Q: The target is the outer membrane chaperone Skp from Nitrospirota: MERQVENRRHRLRQIGWLGMASVAAMTVLLSGCAGSVAKVDGKVGVINSQRLLNDTNAGKRAKDSLTGYSKNRQALMELEERELRRMEEDFVKQSSILSPAAKREREEQFRRRMQEYQQKAAELNREVQEKQKDVLEGFRDKIEMVVARVAKRLGLQVVIDKSKGGPTVYHEEGLDISSAVIEEFNREYP

The starting minibinder is: YRKIIIKIFFSEFFELFRSMFEQAAQQEAISDFFGDDDDDYYIYLKRQRRILKIFLKFLIKILA

Modelled complex:
């Protein structure tokens, strides 16, 4: 019942992103001993990819890049909003003294500007979505490489992303290697 | 003829409303991945409310 917010929030994009992480994790079955970790059969690791995004320097830079890009696009839409507001305010002030023909012209101008706003808003939103996709794919590629390196060092056979759409009902806290991945990530991508 | 103009404006109002729902759904998907502390989603919703208010004020003046 209280999962209704998460059910309504499940997004095809988020599921798709998490799905790719699972596939990559399953291909990291090689257990290499780097002199600090003994090989053990059946070892499983867990990561939280949202935590990796928030707590790595590269992830913070990715979020800052997206925030700056989104803010720039929102500023463009604010300009269009101001024009629409100005047209509305002018019409309200002047409508009692306008001829019927002048009123119709103002109505047509506002309608056209609102249509242009909607078209521009849709285009800018699409551009933000594509930018976010590109940035997250780049970050995910780096995650896959770093996770593979850490997993091999720890003798893990598989690493599961617990923020994936697949349910992780329970794991022991010792299986969570997010901190180790974050440290390695920050060392390689400062 | 006034009925035609009113019908056109209501059609554009529903299209604006539909567009707002599509954009909100897309923004929620991205916001979900970045976590719950993403203020950009809230800023987007506030702008959409302002645009709707501007449209309604203009429409009300046309009907008066």
């Amino acid at each position: 019942m209280e999962r209704q917010v998460e059910n309504r929030r499940h997004r095809l994009r988020q599921i798709g992103w998490l799905g790719m992480a699972s596939v990559a994790a399953m291909t990291v079955l090689l257990s290499g001993c780097a002199g600090s970790v003994a090989k053990v059969d059946g070892k499983v690791g867990v990561i939280n990819s949202q935590r990796l995004l928030n707590d790595t320097n590269a992830g913070k830079r990715a979020k800052d890049s997206l925030t700056g890009y989104s803010k720039n696009r929102q500023a463009l839409m604010e300009l269009e909003e101001r024009e629409l507001r100005r047209m509305e305010e002018d019409f309200v002030k002047q409508s009692s003294i306008l001829s019927p023909a002048a009123k119709r012209e103002r109505e047509e101008q506002f309608r056209r500007r609102m249509q242009e706003y909607q078209q521009k808003a849709a285009e800018l939103n699409r551009e933000v979505q594509e930018k976010q996709k590109d940035v997250l794919e780049g970050f995910r590629d780096k995650i896959e490489m770093v996770v593979a390196r850490v997993a091999k060092r720890l003798g893990l056979q598989v690493v599961i992303d617990k923020s994936k759409g697949g349910p992780t009902v329970y794991h022991e806290e010792g299986l969570d290697i997010s901190s180790a991945v974050i440290e390695e990530f920050n060392r390689e991508y400062p | 003829y006034r009925k035609i103009i009113i019908k056109i404006f209501f059609s554009e109002f529903f299209e604006l409303f539909r567009s707002m729902f599509e954009q909100a759904a897309q923004q929620e998907a991205i916001s979900d991945f970045f976590g719950d502390d993403d203020d950009d989603y809230y800023i987007y919703l506030k702008r959409q409310r302002r645009i709707l208010k501007i449209f309604l004020k203009f429409l009300i003046k046309i009907l008066a």

A: All structures and binding effects here are computed estimates that only experiments could confirm.

Q: Tell me what D32M+R47N+I54L+F55L does to affinity for the target.

A: It lowers predicted affinity sharply. In the starting design, our first reference, binder Asp32 and Arg47 hydrogen-bond to target Gln50 and Gln74, respectively. Binder Ile54 rests against target Leu84, Arg85, Glu88 and Phe110, and binder Phe55 against Met114. The variant has no reliable pose, so no single mutation can be blamed.

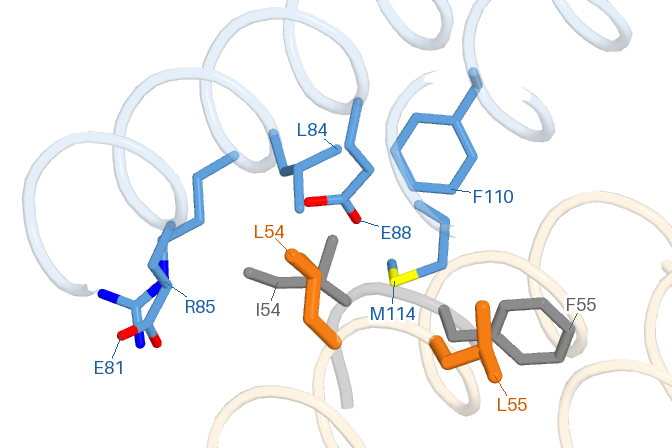
I54L and F55L near target Leu84, Phe110 and Met114, with old side chains gray, new ones orange and target residues blue. Dashes in these pictures mark polar contacts in a single prediction; the text follows the consensus of the predictions, so the two can differ.

Q: Does the E12I variant represent an improvement in binding?

A: Yes, a predicted improvement, and it becomes the reference. In helix 1, binder Glu12 forms a salt bridge with target Arg111 and a hydrogen bond with Gln115. Ile12 gives these up, leans on Gln115 and makes a backbone hydrogen bond to target Gln118. Nonpolar contact may suit this spot better, though contacts along helix 2 also change.

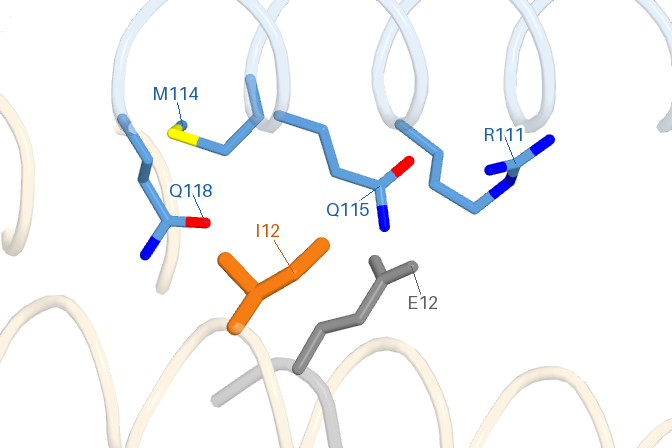
E12I beside target Arg111, Gln115 and Gln118.

Q: Briefly, what is the expected effect of F34Y+I43V+R50E+K61Y?

A: It is expected to diminish binding greatly, leaving no dependable pose. In the reference, binder Phe34 touches target Leu53 and Lys63, Ile43 touches Lys71 and Gln74, and Lys61 lies along Phe91, Val92 and Ser95. Binder Arg50 pairs with target Glu81, so a glutamate there could be repelled, but that mutation is not isolated.

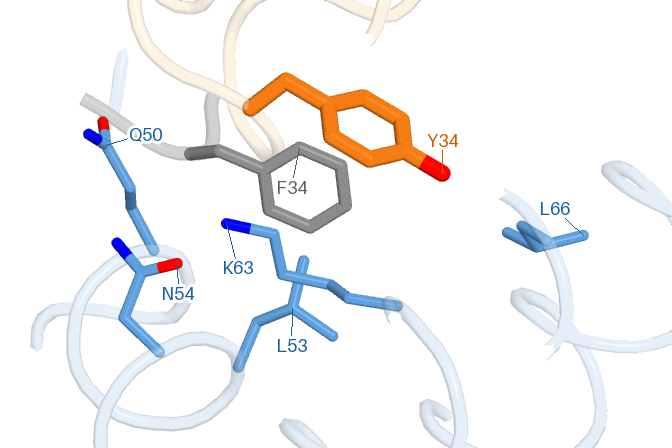
F34Y near target Leu53, Lys63 and Leu66.

Q: Is the binder worse than the reference after L16F+R47A+I54R+K61R?

A: Yes, it is predicted to bind far worse, and its placement is uncertain. Binder Leu16 normally meets target Gln118. Alanine cannot keep binder Arg47's salt bridge to target Glu81, and I54R brings a charge toward target Leu84, Phe110 and the positive Arg85. That looks unfavorable, though the other mutations may contribute.

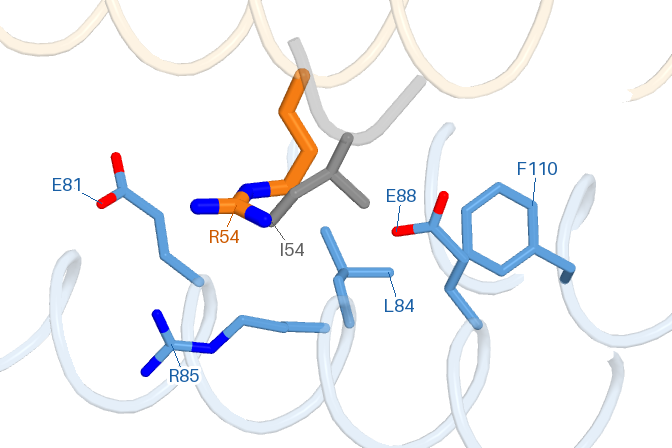
I54R among target Leu84, Arg85, Glu88 and Phe110.

Q: Does F9D compromise binding relative to the reference?

A: Yes, severely in the prediction, with no credible pose remaining. The ring of binder Phe9, in helix 1, sits against target Phe110 and Arg111. Aspartate could in principle pair with the arginine, but the large nonpolar surface apparently matters more.

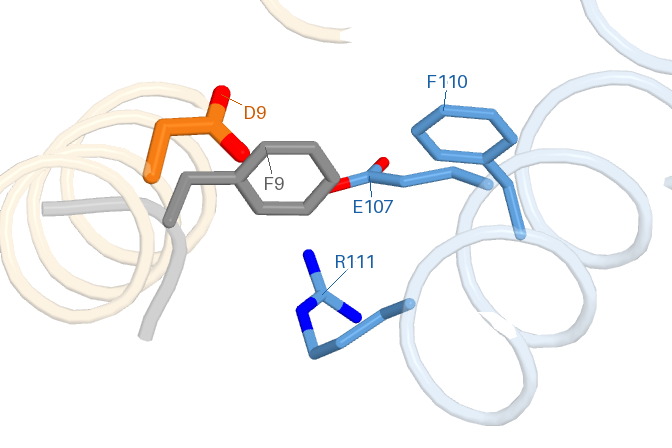
F9D beside target Glu107, Phe110 and Arg111.

Q: Tell me what E15D+F33L+R50M+I51K does to affinity.

A: It lowers computed affinity greatly, and no trustworthy pose emerges. In the reference, binder Glu15 only grazes target Gln118, while binder Phe33 contacts Gln50 and Leu53. R50M removes the charge that pairs with target Glu81, and I51K puts a charge where isoleucine nestles against target Glu81, Met114 and Tyr117. Their effects cannot be separated.

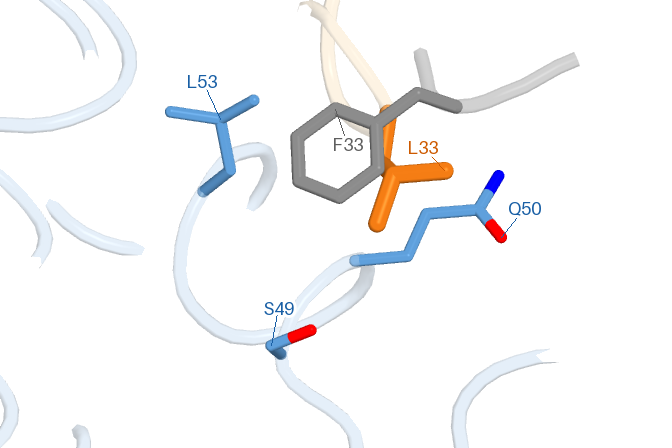
F33L near target Gln50 and Leu53, with the variant laid onto the earlier design's pose.

Q: Is the F34L variant an improvement?

A: No, predicted binding is neither better nor worse, so the reference stays. Binder Leu34 loses the ring's contact with target Leu53 but still touches Lys63 and adds a backbone hydrogen bond to it. Neighboring binder Phe33 reaches target Leu136. An aromatic ring seems unnecessary at 34.

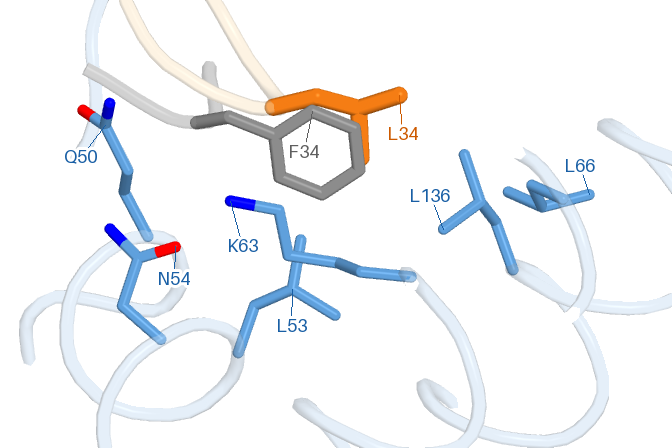
F34L near target Leu53, Lys63 and Leu136.

Q: What is the expected effect of A64K?

A: Essentially none is expected, and it is not kept. At the binder's C-terminus, neither alanine nor lysine makes lasting contact with the target, which probably explains the indifference.

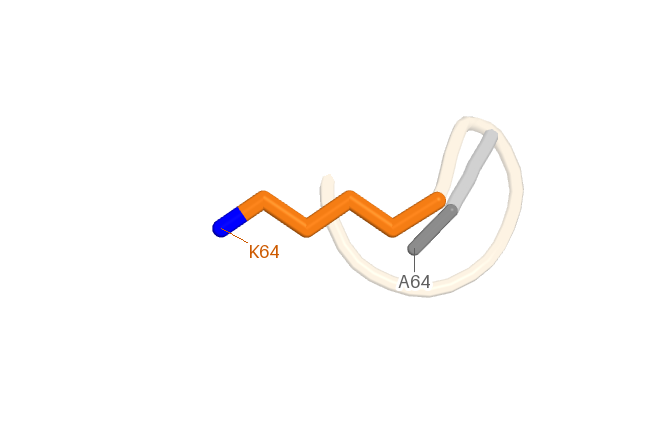
A64K, with no target residue close enough to draw.

Q: Is the binder worse after R47L?

A: No, it is modelled to bind about the same, and the reference stands. In helix 2, binder Arg47 hydrogen-bonds to target Gln74 and pairs with Glu81. Leu47 drops those bonds and rests against target Met77 and Glu81, while binder Arg50 gains a salt bridge to target Glu78. These contacts may compensate, so the charge at 47 appears dispensable.

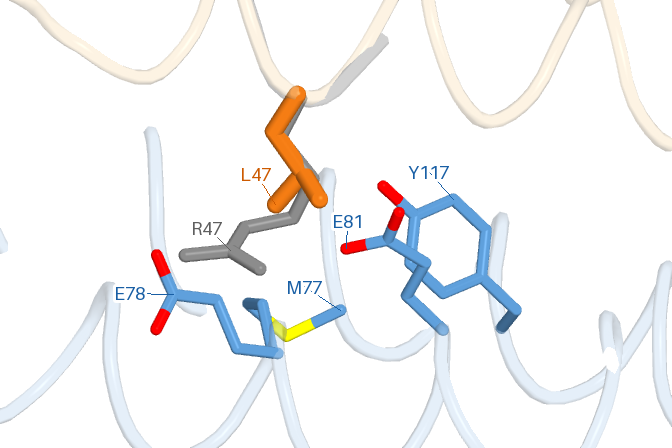
R47L near target Met77, Glu78 and Glu81, with the old binder laid onto the new pose.

Q: Does Y1D+F9I+I12W+R50N compromise binding?

A: Yes, heavily in the prediction, and the pose shifts. At the binder's N-terminus, Asp1 loses tyrosine's hydrogen bond to target Glu107 and only brushes Arg104. Binder Ile9 has no stable contact, Trp12 meets target Met114 instead of Gln115, and Asn50 holds target Glu81 by a hydrogen bond in place of a salt bridge. Losing the ring at 9 is a plausible cause, given F9D, but is not isolated here.

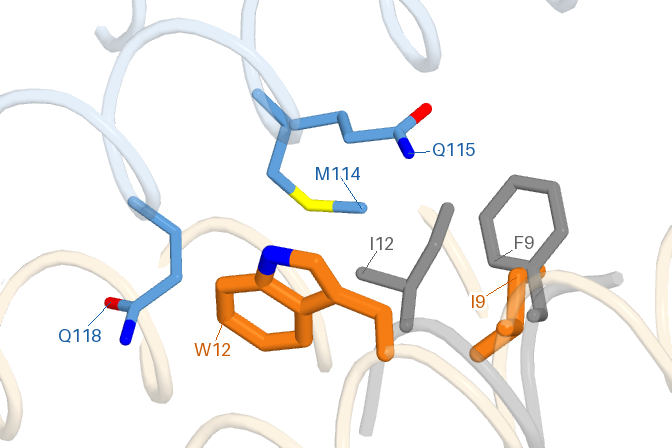
I12W and F9I with target Met114, Gln115 and Gln118, the old binder laid onto the new pose.

Q: Tell me what F58W does to affinity.

A: It lowers predicted affinity steeply, and the binder finds no convincing position. Binder Phe58, in helix 2, fits among target Glu88, Phe91, Glu107 and Phe110. Tryptophan is also aromatic, so its extra bulk is the likely problem in a snug site.

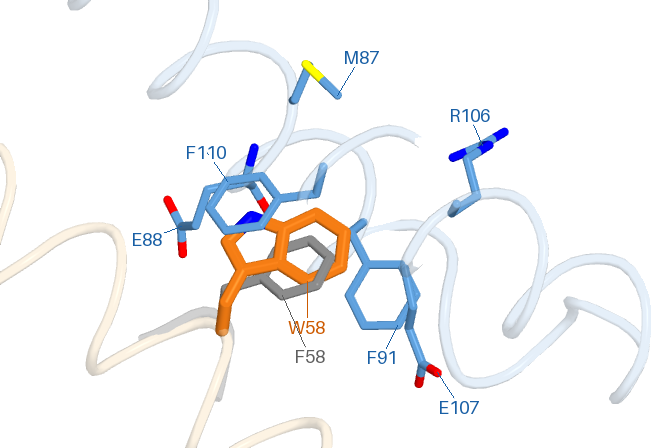
F58W among target Glu88, Phe91, Glu107 and Phe110.

Q: Does Y1E+F9D+L16Y+Y41D represent an improvement?

A: No, it is a large predicted regression without a reliable pose. It alters binder Tyr1 beside target Arg104, Leu16 beside Gln118, and Tyr41, which skims Lys63 and Thr67. F9D is highly damaging alone and could account for the result, so we learn little about the others.

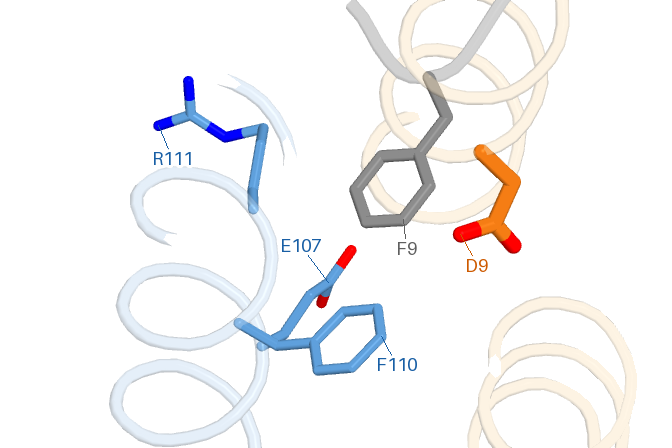
F9D near target Phe110 and Arg111.

Q: In short, what is the expected effect of Y1D+Q26D+Q27M+F34L?

A: It is expected to have no real effect, and none of it is carried forward. Binder Asp1 gains a salt bridge to target Arg104, while Asp26 loses glutamine's hydrogen bond to target Gln129. Binder position 27 stays out of steady contact, and Leu34 only lightly meets target Leu53, Asn54 and Lys63. Gains and losses may cancel.

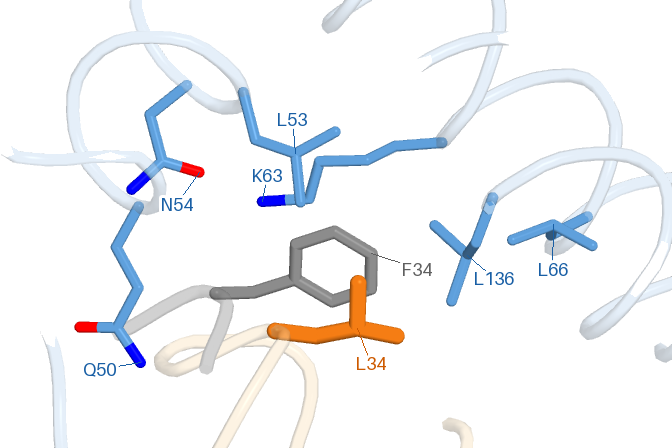
F34L near target Leu53, Asn54 and Lys63.

Q: Is the binder worse than the reference after F33L+F34L+D40L+K57R?

A: No, it is predicted to bind better, and this becomes the reference. Binder Leu33 loses a backbone hydrogen bond to target Gln50 but keeps Leu53 and adds Gln132 and Leu136. Binder Leu34 lies against target Lys63 and Leu66. In helix 2, Leu40 trades aspartate's salt bridge with target Lys71 for nonpolar contact along Thr67, Ser70 and Lys71, and binder Arg57 touches target Glu88 as lysine does. Broader nonpolar contact may explain the gain. F34L alone is neutral, and the others are not isolated.

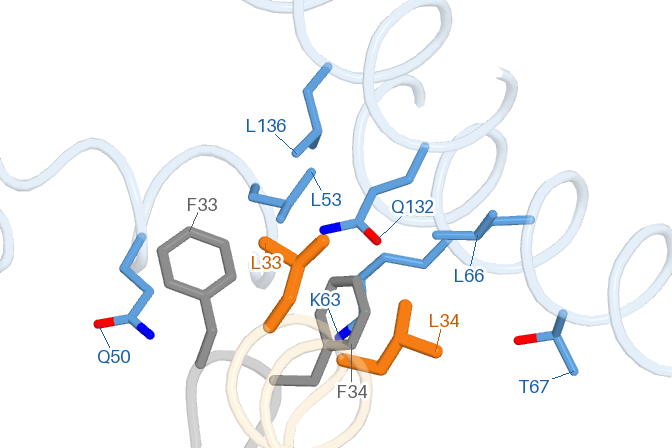
F34L and F33L near target Leu53, Lys63, Leu66, Gln132 and Leu136.

Q: Does F9L compromise binding relative to this reference?

A: Yes, predicted binding is weaker. Binder Leu9 loses phenylalanine's contact with target Phe110 and only grazes Arg111. Farther away, binder Leu33 loses target Leu53 and Gln132. Being hydrophobic is apparently not enough at 9, where the ring's reach and flat shape probably count.

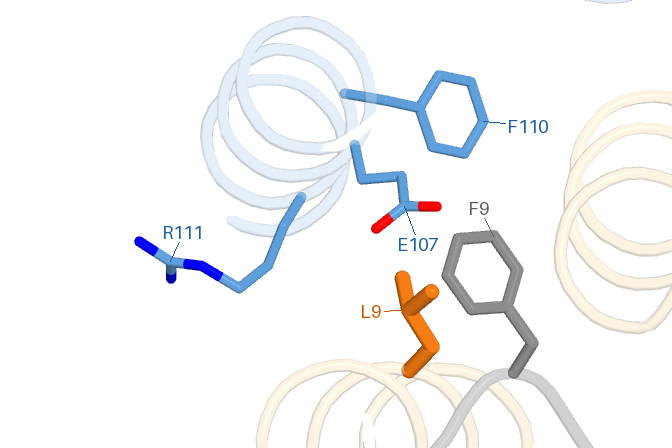
F9L beside target Phe110 and Arg111.

Q: Tell me what E28K does to affinity.

A: It raises predicted affinity and becomes the reference. Neither glutamate nor lysine at this helix 1 position touches the target steadily. Elsewhere, binder Gln26 replaces Gln23 in hydrogen-bonding to target Asn125, binder Gln27 bonds to target Gln74, and binder Arg47 meets target Glu78. The effect may be indirect, since the residue's own contacts do not explain it.

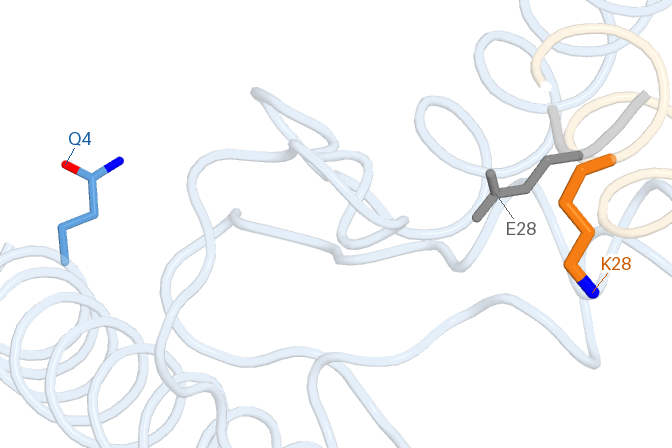
E28K with target Gln4.

Q: Which design is best overall?

A: The one carrying E12I+E28K+F33L+F34L+D40L+K57R. It is predicted to bind far better than the start, with a confidently modelled interface.

Its sequence is: YRKIIIKIFFSIFFELFRSMFEQAAQQKAISDLLGDDDDLYYIYLKRQRRILKIFLRFLIKILA

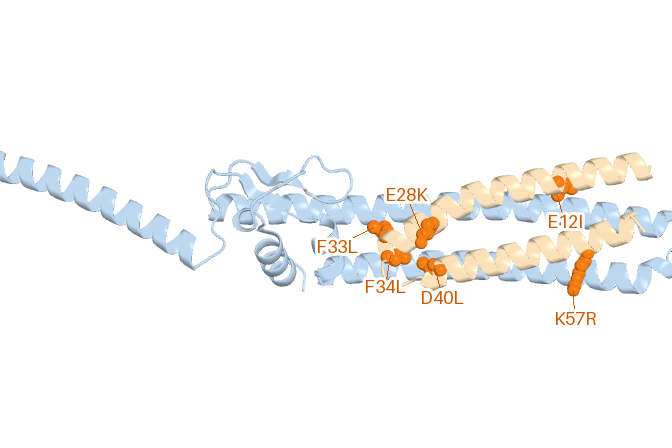
The whole final complex, with the target pale blue, the binder pale orange and side chains that differ from the start as orange spheres.

Q: What does this target want from a binder?

A: The predictions favor phenylalanine at binder positions 9 and 58, both against target Phe110. Aspartate or leucine at 9 and tryptophan at 58 are the clearest things to avoid.

They also favor isoleucine over glutamate at binder position 12, beside target Arg111 and Gln115. With support only as a group, they favor leucines at 33, 34 and 40, facing target Leu136, Leu66 and Lys71. Lysine at 28 is preferred for unclear reasons, while 47 accepts arginine or leucine and 64 alanine or lysine.

In helix 2, binder Arg50 pairs with target Glu81, Ile51, Ile54 and Phe55 cover the surface around target Leu84, Met114 and Tyr117, and Lys61 lies along target Phe91. Every variant that changes any of these binder residues is predicted to bind far worse, though always with several mutations at once. The cautious course is to keep them, and to avoid charges at 51 and 54.